Scientist: The target is the flagellar protein FliJ from Burkholderiales, possibly just one domain of it: MADLRGILLAIDLATRQRDEYAKTVARAQRTVLHAQSQMDALTGYAGETDQRWLGAGASQLSVELMRHHYQFMDRLQAAIALQTQAIANAQRQVELVTKTLLQAEHRLAGLKQVLASRQLTALKQQQLREQRLTDEMASIMHARRQAASLIGESP

The starting design is an 87-residue minibinder: MSIEEKFKELVEIFQSSSDSEDSASDISRAKKIEEELEYEAENDDWSEEEKFKVFIFRFFIPLMATGASPEILRVLLEFLAELVEER

Predicted structure:
């Protein structure tokens, strides 16, 4: 039973470490979602601007307004390119921390396999001890009945 | 405040807010100014250029409120500052 205590402590530590990595993965995933939400806003603004100022009425706009519209769209496309890179960076971070979590999960699974093996061995040894005690008691009672019938010890 | 002064104040609010950690009151003030400009644009004889400026500033409120990166805000704010100073 002392060897089971050691493996149980190791499992507890590995579980806590795995849980910390899981929290890190969750945080990294939220960063991806936040960056994607900001991309949706940028692309939505690009679409609204095109719809408002490039539709069927574009030929009726001044040259100055058309120039400002295309300048804004150029700047918005630059912002979208920056956000595309931010999303890619956040996704790479999720990939890296997920690999660390998987390693922690493999360590924990291995420790649980060791525990299961030691528990099975301990159970088999307990069953062997119980069988030997049962056999010994039956042998003693058999010998006592033989001795009693040979001597005639009743009253 | 004149129309031009309102546009210049919006640029100043966004520029200082992008450098600041405490932006909630600045965003609220910017939203109020933008709403005043949008109301005036719908009810007065504004040029299409002035309507375009109000439309562009409308997009900056939610970008600031959602915490868009300083790099993105800088790219867009430089354009807005140039736009407001033209004519």

Where do they meet?

Colleague: The binder's third and fourth helices lie against a helical surface of the target, roughly H34 to W53 and E64 to Q83, which mixes aromatic, aliphatic and charged side chains. All structures and outcomes here are computational predictions, and none is confirmed by experiment.

Scientist: The first candidate has F59I and R87S. Binder F59 rests on target Y45, E48 and F72, while R87 has no lasting contact. What happens?

Colleague: It ranks about the same, so the start remains the working design. I59 keeps only Y45, and binder R58 gains a salt bridge to target E48, which may offset the lost packing.

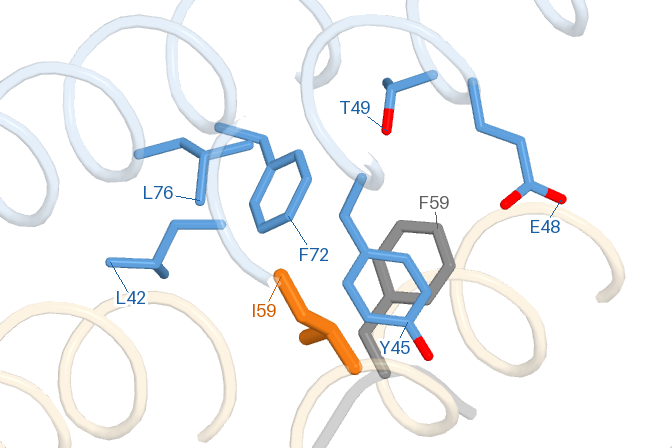
F59I near target Y45, E48 and F72, with the old side chain gray, the new one orange and target residues blue. Here and below, any dashes link polar atoms that lie close in one sampled model; only those that persist from model to model count as bonds in the text.

Scientist: What about E49L with L83I? Both binder residues touch target H68, E49 with a hydrogen bond.

Colleague: The ranking hardly moves. L49 only grazes target L65 and H68, while I83 still lies against H68. That hydrogen bond seems dispensable.

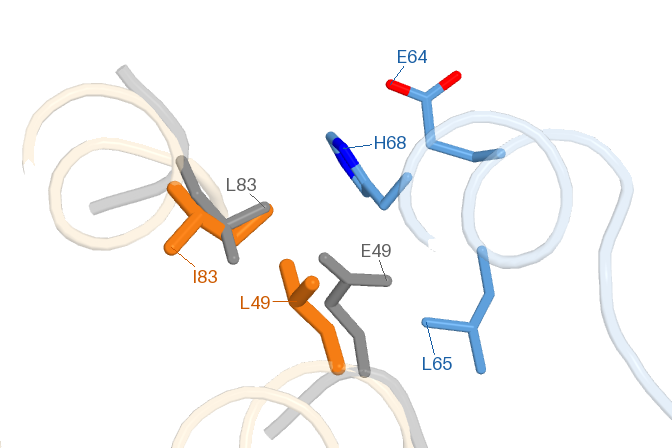
E49L and L83I beside target E64, L65 and H68.

Scientist: And E48A with L63K? Binder E48 leans on target W53, and L63 on target L42 and Y45.

Colleague: That ranks far worse, and the model cannot place the binder reliably. Putting a charge against a hydrophobic patch is a plausible cause, but either mutation could be responsible.

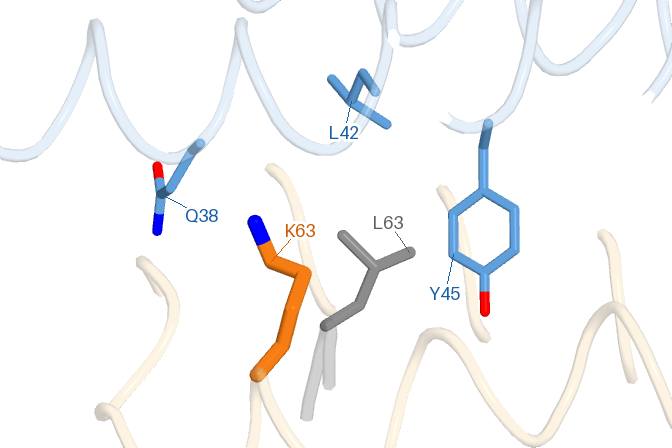
L63K with target Q38, L42 and Y45.

Scientist: Binder P62, in the third helix, touches target Y45. How does P62R do?

Colleague: It ranks better and becomes the working design. R62 lies against Y45 and hydrogen-bonds to it, and binder E48 gains a hydrogen bond to target W53. Arginine's reach probably helps, as may removing a proline from a helix.

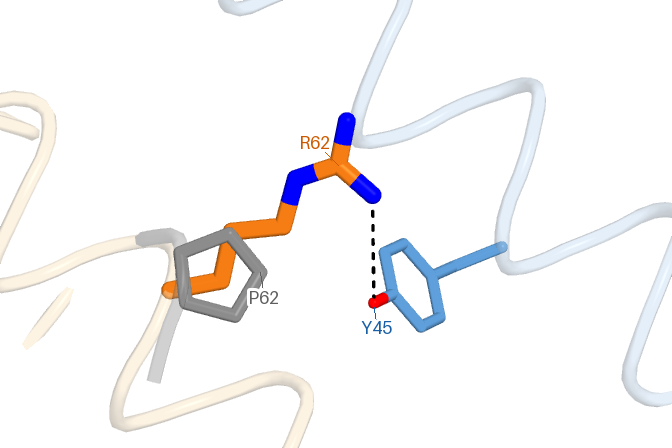
P62R next to target Y45.

Scientist: Binder L76 now sits against target R75. What does L76N do?

Colleague: The candidate ranks worse. N76 only brushes target F72, R75 and A79. A short polar amide is probably a poor substitute for leucine among these largely nonpolar surfaces.

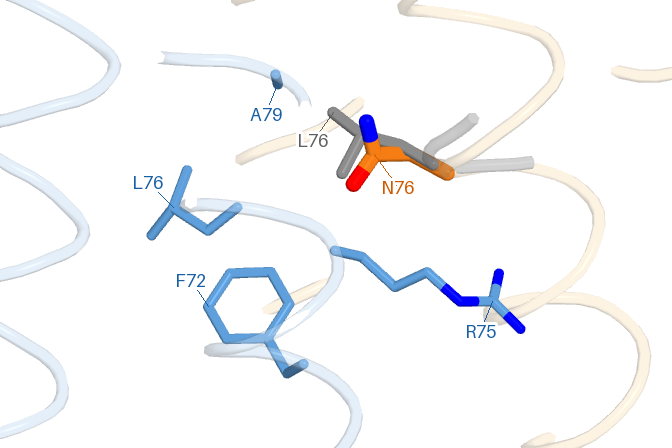
L76N among target F72, R75, L76 and A79.

Scientist: Then F79V, where the binder's ring meets target Q71, F72 and R75?

Colleague: This ranks worse. V79 reaches the same residues, but presumably covers less of them, and binder F52 loses its contact with target F72.

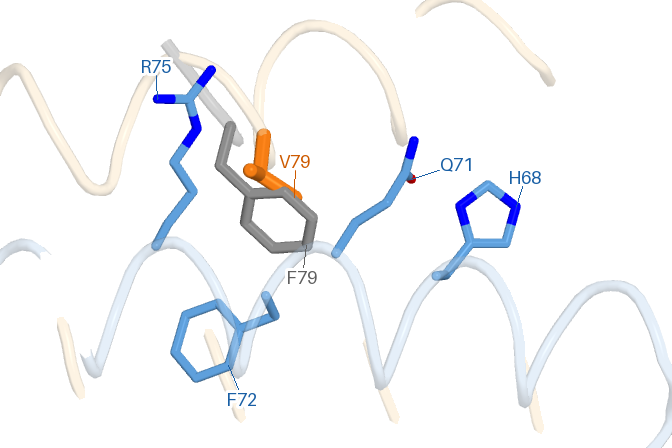
F79V facing target Q71, F72 and R75.

Scientist: Suppose F55L comes with L83A. Binder F55 spans target Y45, E48, T49 and W53, and L83 touches target H68.

Colleague: The pair ranks far worse. L55 contacts only target Y45 and R52, A83 has no stable partner, and hydrogen bonds to target W53 and H68 disappear. Shrinking both side chains likely loosens this end of the interface.

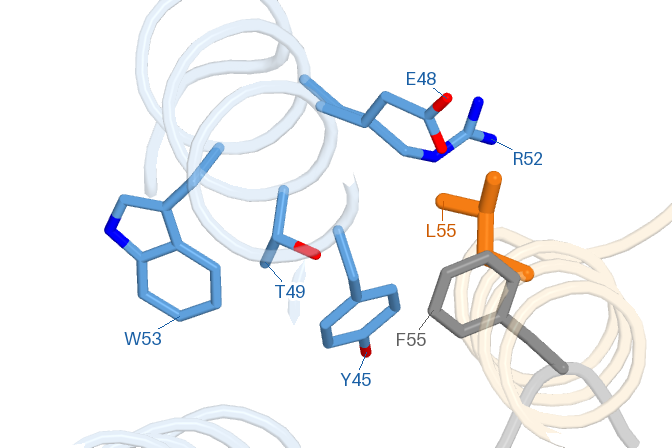
F55L with target Y45, T49, R52 and W53.

Scientist: Binder V75 lies against target R75. What comes of V75L?

Colleague: Its rank is essentially unchanged. L75 adds target A78 and A79 and a backbone hydrogen bond to R75, so extra contacts don't always bring a gain.

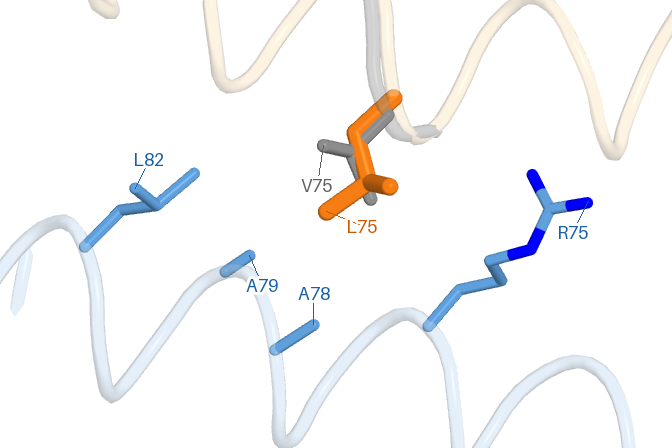
V75L beside target R75, A78 and A79.

Scientist: And L76Q, replacing the binder leucine that rests on target R75?

Colleague: It ranks worse. Q76 hydrogen-bonds to the backbone of R75, but the packing goes. Together with asparagine, that suggests this position prefers a hydrophobic side chain.

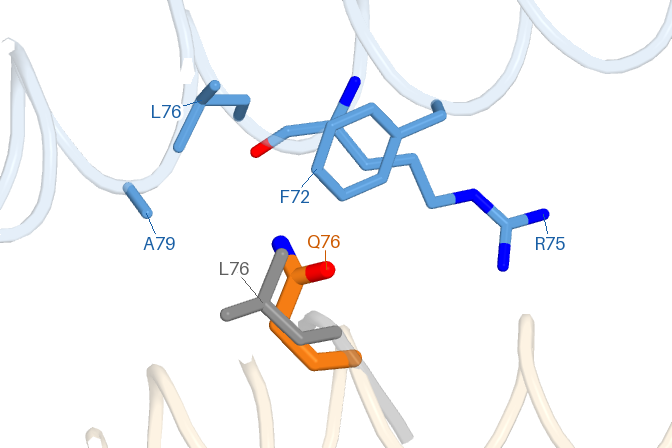
L76Q among target F72, R75, L76 and A79.

Scientist: Next come F59A and L63R. Binder F59 now covers target L42, Y45, F72 and L76, and L63 touches L42.

Colleague: Together they rank worse. Both new residues touch and hydrogen-bond to target Y45, A59 through its backbone, but they give up L42, F72 and L76. Those polar contacts apparently don't repay the hydrophobic loss.

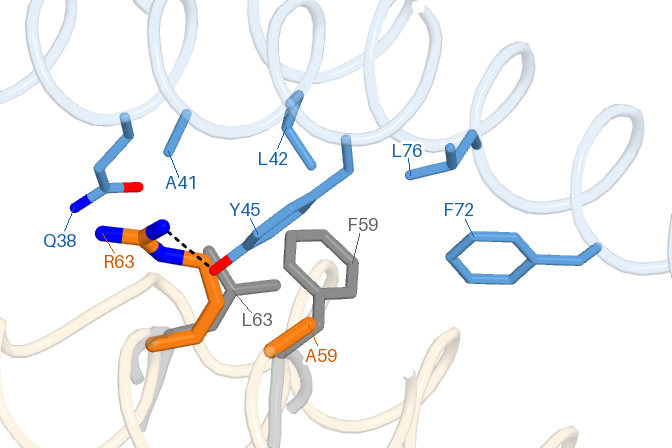
F59A and L63R around target L42, Y45 and F72.

Scientist: What about I72P with F79L? Binder I72 contacts target A79, L82 and Q83, and F79 contacts target Q71, F72 and R75.

Colleague: This candidate ranks far worse. P72 loses L82, while L79 keeps its partners. Proline may disturb the fourth helix and leucine may fill less space than the ring, though their shares can't be separated.

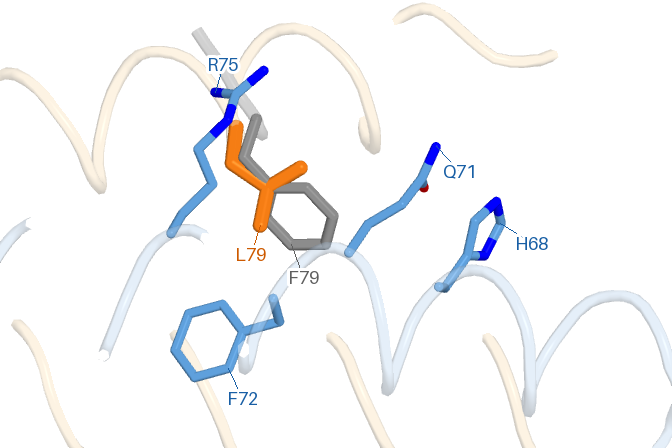
F79L facing target Q71, F72 and R75.

Scientist: Binder S28, in the second helix, has no regular contact with the target. Does S28E matter?

Colleague: It ranks level with the working design. E28 also stays clear of the target, which probably explains why.

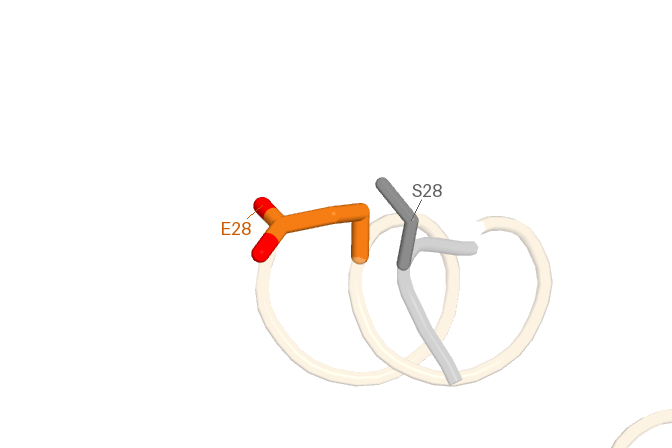
S28E, with no target residue close enough to draw.

Scientist: How about E71D, where the binder's glutamate touches target L82?

Colleague: There is no real change in rank. The shorter D71 scarcely reaches L82, so that contact seems to contribute little.

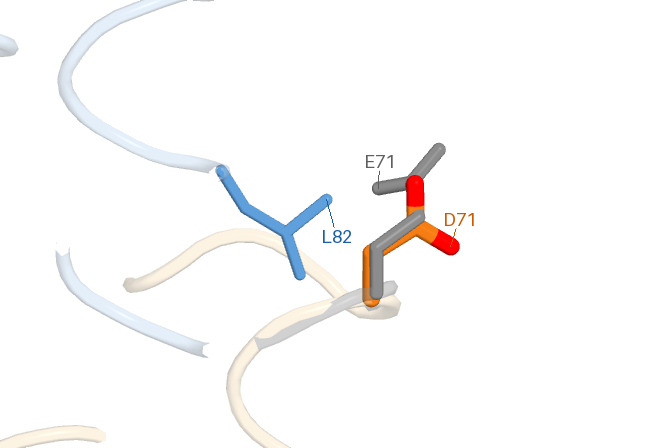
E71D near target L82.

Scientist: Binder E82 forms a salt bridge with target R75. What happens with E82N?

Colleague: The ranking holds steady, although N82 has no lasting contact. Exposed salt bridges often add little because water competes for both charges, which may apply here.

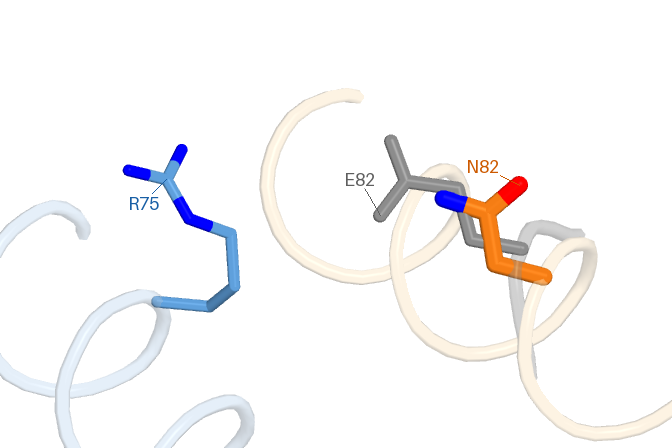
E82N near target R75.

Scientist: Now F55L with A68Y. Binder F55 lies across target Y45, E48, T49 and W53, while A68, in a loop, just grazes target Q38.

Colleague: That ranks worse. Y68 settles against target Q38 and L42 and hydrogen-bonds to the Q38 backbone, but L55 only skims target T49, R52 and W53. Both candidates carrying F55L fall back, which points to the lost ring, though neither tests it alone.

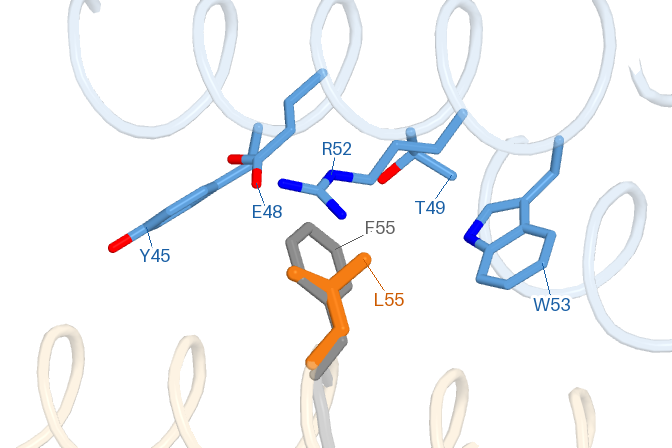
F55L with target Y45, T49, R52 and W53.

Scientist: What of F55W with F59V? Binder F55 has those same partners, and F59 touches target L42, Y45, F72 and L76.

Colleague: The combination ranks better and is the new working design. W55 contacts target Y45, E48, R52 and W53 and hydrogen-bonds to T49, while V59 keeps Y45 and F72. Tryptophan offers a broader ring and a hydrogen-bond donor, and valine may make room for it, but neither can take the credit alone.

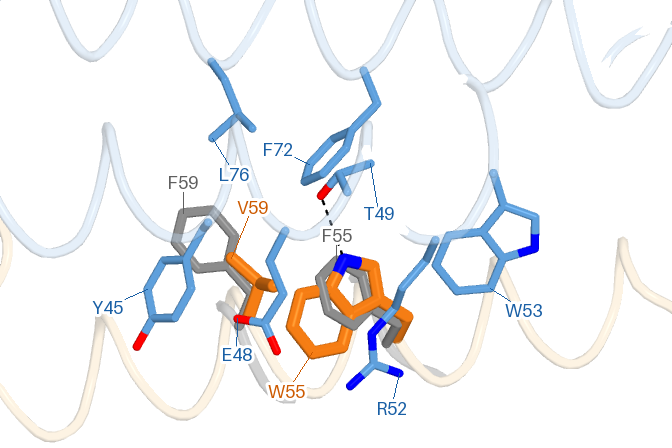
F55W and F59V against target Y45, T49, R52, W53 and F72.

Scientist: And I56V with V75L? Binder I56 touches target F72, and V75 meets target R75 through packing and a backbone hydrogen bond.

Colleague: They rank about the same and aren't kept. V56 still reaches F72, and L75 keeps R75 while adding target A78. These conservative swaps seem to preserve the fit.

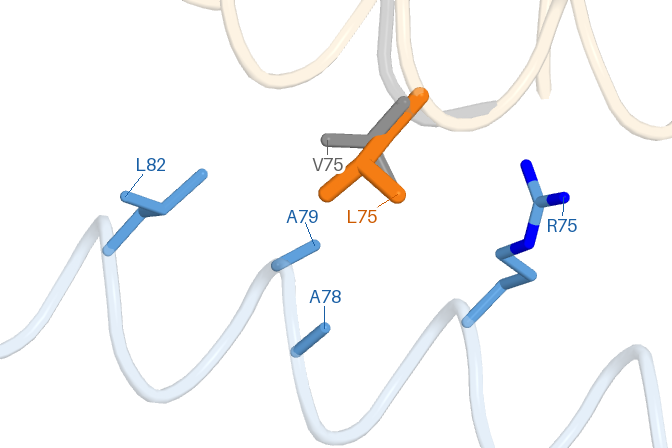
V75L beside target R75, A78 and A79.

Scientist: Which design comes out best overall?

Colleague: The one carrying P62R, F55W and F59V. It ranks far better than the start, and its interface is predicted with confidence: MSIEEKFKELVEIFQSSSDSEDSASDISRAKKIEEELEYEAENDDWSEEEKFKVWIFRVFIRLMATGASPEILRVLLEFLAELVEER

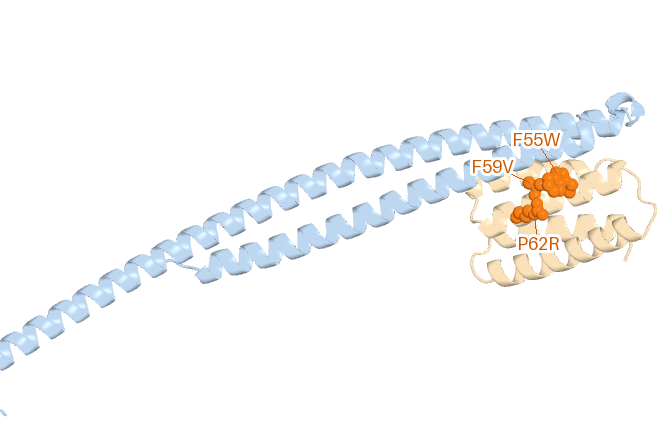
The final complex, with the target pale blue, the binder pale orange and side chains that differ from the start as orange spheres.

Scientist: So what does this target want from a binder?

Colleague: The predictions favor hydrophobic coverage around target Y45, W53 and F72 and along R75. On the binder's third helix, that means a large aromatic at 55, ideally tryptophan paired with valine at 59, arginine at 62 against target Y45, and leucine at 63. On the fourth, they favor leucine at 76 and phenylalanine at 79. Binder F52 and I72 also make broad contacts, though F52 is never mutated and I72 never alone.

Binder positions 28, 71, 75 and 82 tolerate the substitutions tried. The predictions argue against polar amides at 76 and smaller side chains at 79. Less certainly, since these come from paired mutations, they disfavor leucine at 55, a positive charge at 63 and proline at 72. On this surface, a new hydrogen bond is not expected to make up for lost hydrophobic packing.